Scientist: The target is the ATP synthase F1 complex delta/epsilon subunit N-terminal domain-containing protein from the Parcubacteria group.

Target sequence: MSSELQLKIISLKEVVYNDYVDSVTLPTKAGEITVLPHHAPLISHLAKGTLRARRRGSEGHPKAFDIQGGFMEITSNSRLTVLLG

Starting antibody Fv, numbered sequentially along each chain: VH: QVQLVQSGAEVKKPGASVKVSCKGSGYTFTDVFVHWVRQAPGQRLEWIGEIKLKSGRTRYNQKFKGRVTLTVDISASTAYMELSSLRSEDTAVYYCARVSGKVGVIDIWGQGTLVTVSS VL: DVVMTQSPLSLPVTPGEPASISCRSSQSLLLGFKFNLLNWYLQKPGQSPQLLIYGASNRASGVPDRFSGSGSGTDFTLKISRVEAEDVGVYYCMQDYEYPYTFGQGTKVEIK

Colleague: Every structure and binding outcome here is computed rather than measured.

Scientist: Is binding lower or higher after VH T58→A + VL Y99→L? The threonine only grazes the target, while the tyrosine hydrogen-bonds to target Q6 and N77.

Colleague: Higher, by prediction, so both mutations carry forward. The leucine rests against target N77 without those bonds, and VH R59 now bonds to target Q6. These contacts don't clearly explain the gain.

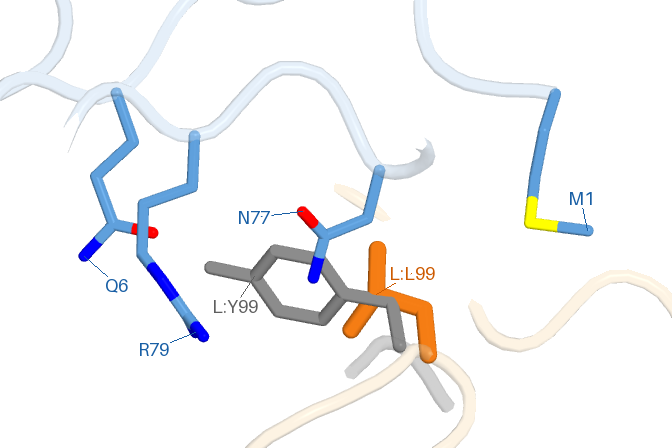
VL Y99→L, old side chain gray and new orange, with target Q6, N77 and R79 in blue. Throughout, dashed lines are the polar contacts of just the one model drawn; a bond that most other predictions lack is treated as absent in the text.

Scientist: Does VL L99→Y + VL Y101→E outperform that design? The leucine touches target N77, and the tyrosine hydrogen-bonds to target R79.

Colleague: Yes, it is predicted to, and it becomes the best design so far. VL Y99 regains its bonds, and VL E101 forms a salt bridge with target R79. Pairing opposite charges plausibly helps, though neither mutation is tested alone.

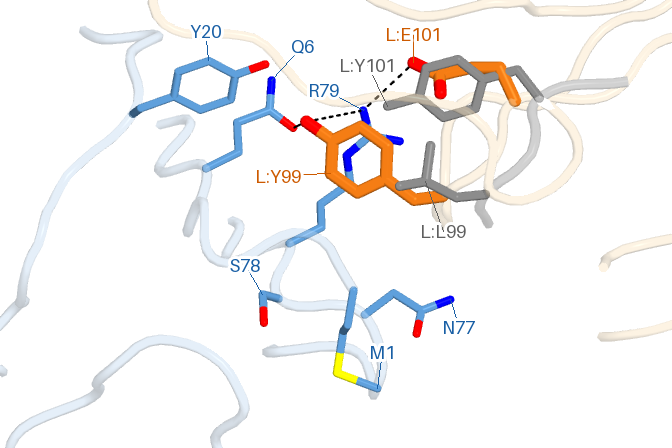
VL L99→Y + VL Y101→E near target Q6, N77 and R79.

Scientist: Should VH R57→Q + VL Y99→N go into affinity maturation? The arginine salt-bridges target E4 and D22; the tyrosine lies against target Q6, N77 and R79.

Colleague: No, predicted binding falls sharply. No reliable pose emerges, but a neutral glutamine cannot replace those salt bridges.

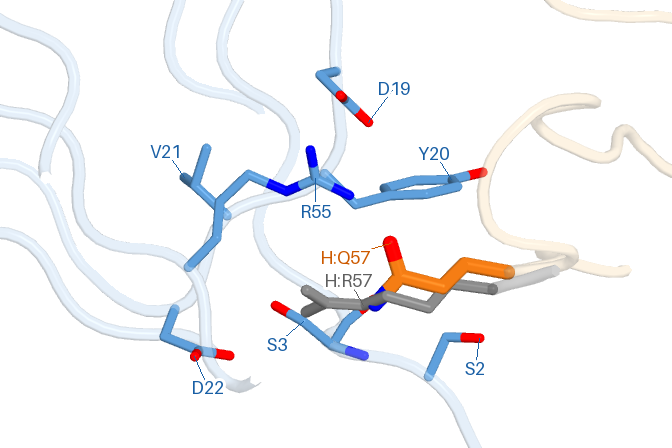
VH R57→Q near target Y20 and D22.

Scientist: How would VH F33→M + VL G32→Y fare? The phenylalanine covers target N18, D19 and Y20; the glycine skims target F71 and L83.

Colleague: It is expected to do far worse than the best design so far, with uncertain placement. Losing a flat ring or crowding the glycine's space could be responsible.

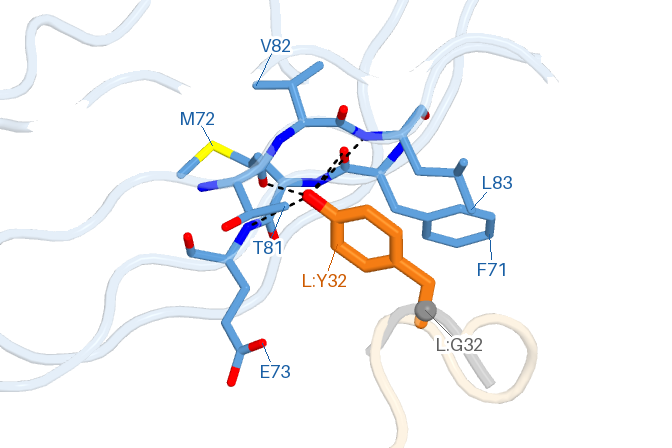
VL G32→Y near target F71, E73 and L83.

Scientist: Does binding rise or fall with VH R57→K + VL Y99→M, replacing partners of target E4, D22 and Q6?

Colleague: It falls steeply in the prediction. Lysine keeps the bridge to target E4 but misses D22, and methionine loses target Q6. Positive charge alone may not substitute for arginine's broad, forked tip.

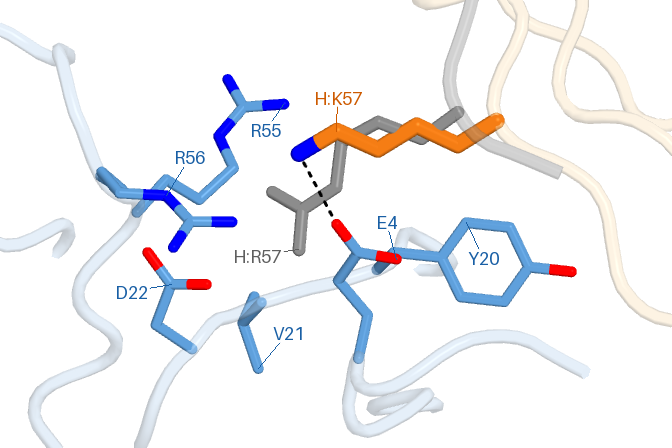
VH R57→K near target E4, Y20 and D22.

Scientist: Does VH F33→Y + VL L31→I beat the best design so far? The phenylalanine sits on target N18 through Y20, the leucine on target E73, T81 and L83.

Colleague: No, it is expected to underperform badly. Both changes are conservative, so the fit may be tight, but there is no dependable structure to check.

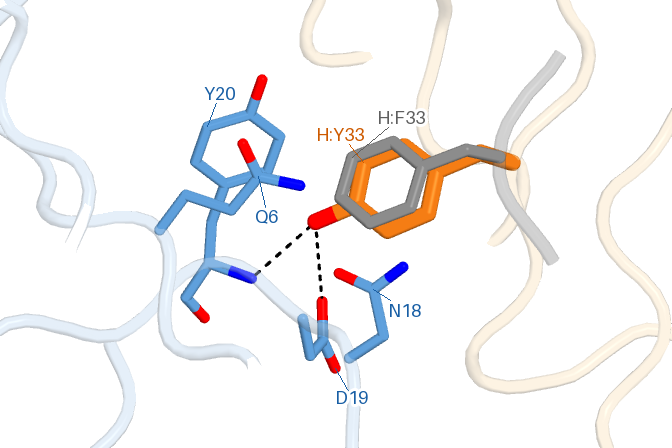
VH F33→Y near target N18, D19 and Y20.

Scientist: Is VL E98→Q + VL Y99→E worth including? The original glutamate hydrogen-bonds to target T75 and S76, the tyrosine to target Q6 and N77.

Colleague: No, it severely undermines modelled binding. Glutamine only brushes the target, and the new glutamate merely leans on target N77. The lost hydrogen bonds probably matter.

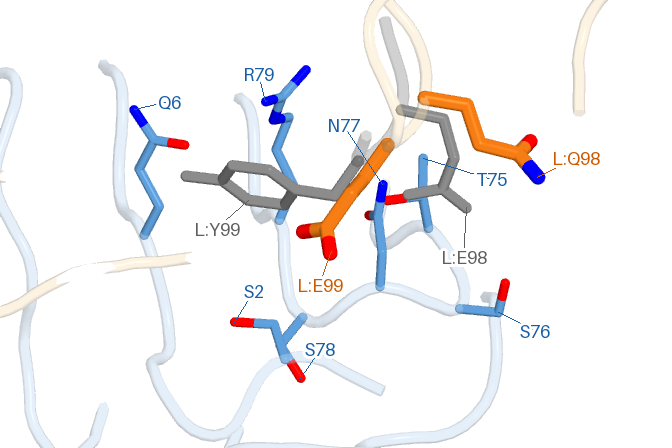
VL E98→Q + VL Y99→E near target Q6, S76 and N77.

Scientist: Suppose the binder carries VH K52→F + VL Y99→L. The lysine bonds to target D19 and the N18 backbone, the tyrosine to target Q6 and N77.

Colleague: It is predicted to bind worse than the best design so far. Both replacements keep some packing but give up those polar bonds. Since this leucine also appears in an improved mutant, suspicion leans toward losing the lysine.

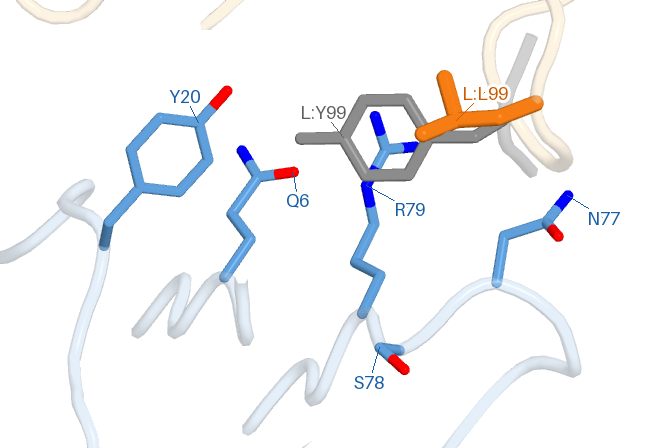
VL Y99→L near target Q6, N77 and R79.

Scientist: Is binding lower or higher after VH E50→T + VL F33→I? The glutamate hydrogen-bonds to target Y20; the phenylalanine just reaches target F71.

Colleague: Much lower, as computed. Threonine scarcely reaches target Y20, and isoleucine makes no consistent contact. Both may simply be too short.

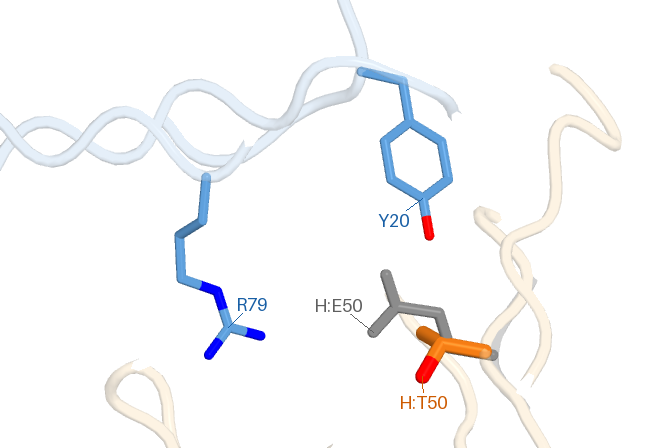
VH E50→T near target Y20 and R79.

Scientist: Is VH R57→F + VL Y99→E an improvement? The old residues engage target E4 and D22, and target Q6 and N77, respectively.

Colleague: No, it is predicted to be far weaker, with no trustworthy pose. Removing a positive charge and adding a negative one probably suits this acidic patch poorly.

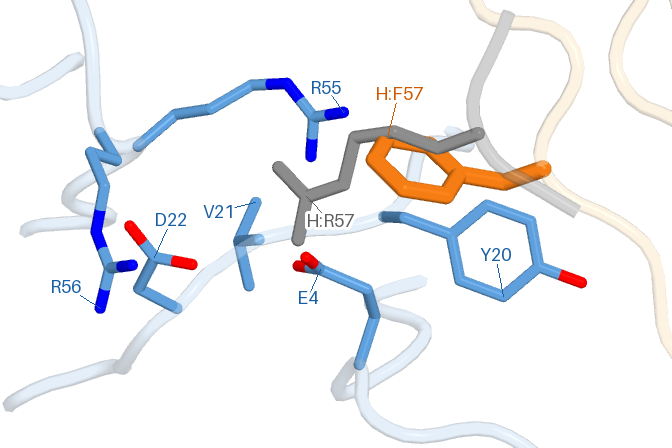
VH R57→F near target E4, Y20 and D22.

Scientist: Should VH G104→V + VL Y97→F go forward? The glycine's backbone bonds to target K8, and the tyrosine hydrogen-bonds to target E73.

Colleague: No, expected binding drops greatly, and the new contacts are uncertain. Valine may crowd the loop, while phenylalanine lacks tyrosine's hydrogen-bonding hydroxyl.

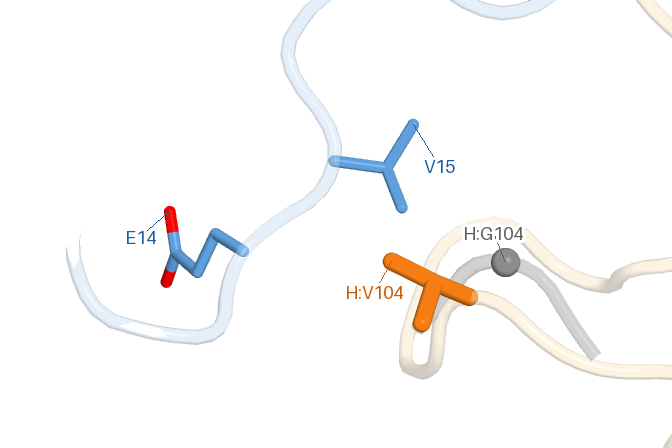
VH G104→V, laid onto the earlier design's pose, near target E14 and V15.

Scientist: How would VH R57→P + VL E101→L compare? The arginine pairs with target E4 and D22, the glutamate with target R79.

Colleague: Far worse, as modelled. Proline retains only target Y20, and leucine hardly meets target R79. New salt bridges from VL D96 to target K8 and R79 apparently cannot compensate.

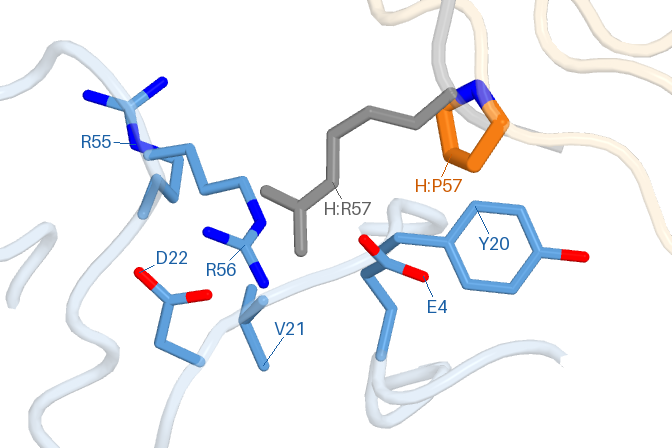
VH R57→P near target E4, Y20 and D22.

Scientist: Which way does binding move with VH F33→P + VL E98→D? The ring covers target N18 through Y20; the glutamate bonds to target T75 and S76.

Colleague: Sharply down, by prediction, without a settled pose. Proline removes the aromatic surface, and aspartate may be too short to keep those bonds.

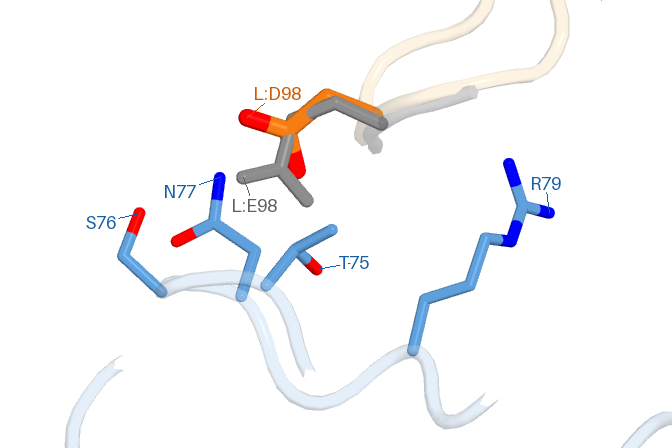
VL E98→D, laid onto the earlier design's pose, near target T75, S76 and N77.

Scientist: Does VH D31→S + VH R57→Y outperform the best design so far? The aspartate sits near like-charged target D19; the arginine bridges target E4 and D22.

Colleague: No, its computed binding is much poorer. Serine removes the repulsion and tyrosine lies against target E4 and Y20, but the missing salt bridges probably outweigh any benefit.

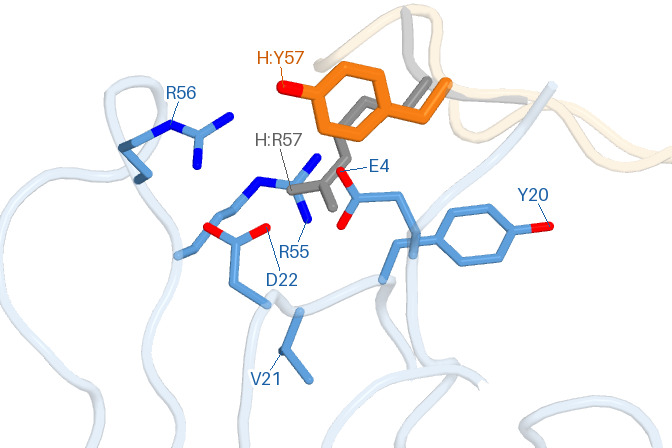
VH R57→Y near target E4, Y20 and D22.

Scientist: Does VH V103→L + VL F35→I belong in affinity maturation? The valine grazes target V15, and the phenylalanine rests on target I10.

Colleague: Yes, it boosts predicted binding and becomes the best design so far. Leucine still only grazes target V15, while isoleucine contacts both target I10 and L83. A branched side chain may fit that hydrophobic patch better, though the two contributions can't be separated.

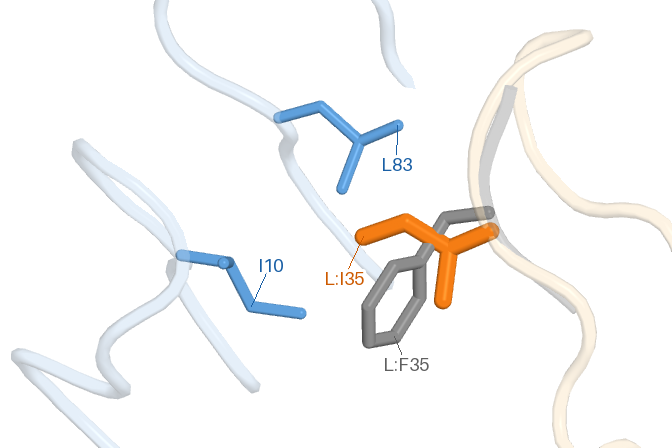
VL F35→I near target I10 and L83.

Scientist: Were that design to carry VH E50→L + VH K52→R, how would it fare? The glutamate bonds to target Y20, the lysine to target N18 and D19.

Colleague: Far worse in the prediction, with no reliable placement. Leucine cannot supply the glutamate's hydrogen bond, and arginine may fit poorly despite keeping the charge.

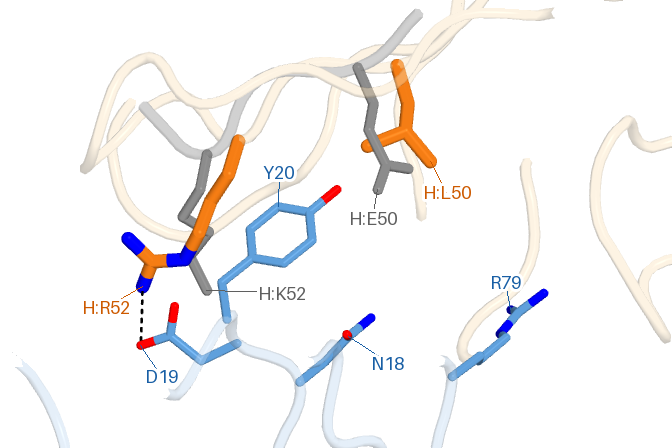
VH E50→L + VH K52→R near target N18, D19 and Y20.

Scientist: Is binding lower or higher after VL E98→Q + VL Y99→D? The old pair hydrogen-bonds to target Q6, T75, S76 and N77.

Colleague: Lower, the prediction says. Glutamine makes only glancing contact, and aspartate touches target N77 without bonding. VH R59 also loses its bonds to the backbone of target E4 and N77, suggesting a wider loosening.

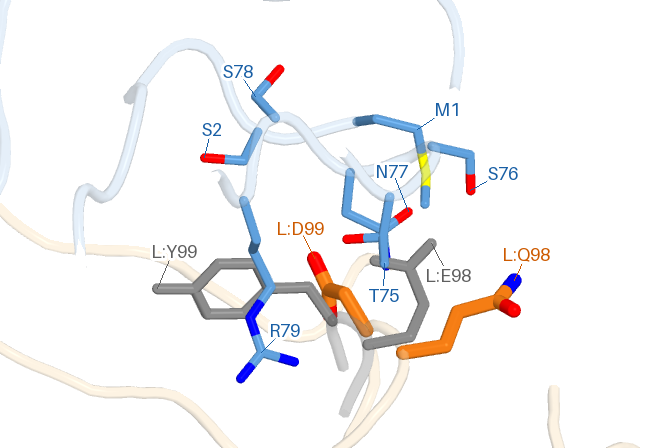
VL E98→Q + VL Y99→D near target T75, S76 and N77.

Scientist: Does VL Y97→L + VL E98→Q beat the best design so far? The tyrosine engages target E73 and T75, the glutamate target T75 through N77.

Colleague: No, it is predicted to fall far short. Its pose is unresolved, but leucine cannot replace the hydrogen bond to target E73, which may contribute.

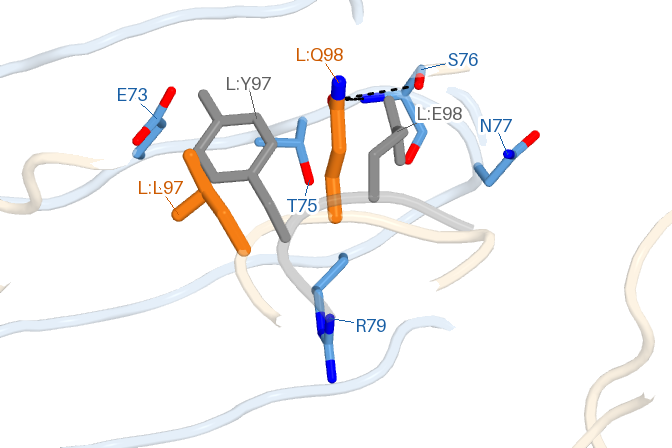
VL Y97→L + VL E98→Q near target E73, T75 and S76.

Scientist: Which design ranks highest overall?

Colleague: The one carrying VH T58→A + VH V103→L + VL F35→I + VL Y101→E. It is predicted to bind far better than the start, with a confidently modelled interface.

Its sequence: VH: QVQLVQSGAEVKKPGASVKVSCKGSGYTFTDVFVHWVRQAPGQRLEWIGEIKLKSGRARYNQKFKGRVTLTVDISASTAYMELSSLRSEDTAVYYCARVSGKLGVIDIWGQGTLVTVSS VL: DVVMTQSPLSLPVTPGEPASISCRSSQSLLLGFKINLLNWYLQKPGQSPQLLIYGASNRASGVPDRFSGSGSGTDFTLKISRVEAEDVGVYYCMQDYEYPETFGQGTKVEIK

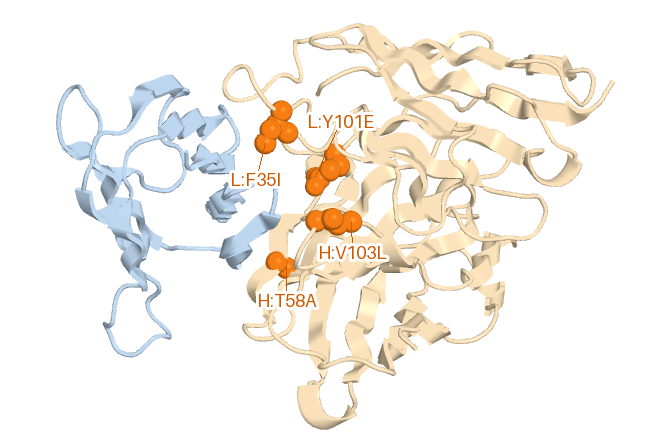
The final complex, target pale blue and binder pale orange, with side chains that differ from the start as orange spheres.

Scientist: What does this target want from a binder?

Colleague: The mutations come in pairs, so individual preferences are inferences. In VH, the predictions favor arginine at 57 for target E4 and D22, and lysine at 52 for target D19. Around target Y20, they favor phenylalanine at VH 33 for packing and glutamate at VH 50 for hydrogen bonding.

In VL, they favor tyrosine at 97, glutamate at 98 and, less firmly, tyrosine at 99, bonding to target Q6, E73 and T75 through N77. Glutamate at VL 101 complements target R79, while the aliphatic VL L31 and I35 cover the patch around target I10 and L83.

The predictions argue against removing salt bridges, shortening hydrogen-bonding side chains or adding bulk at VL G32 and VH G104. Even conservative swaps appear in much poorer mutants, so reach and shape seem to matter alongside charge.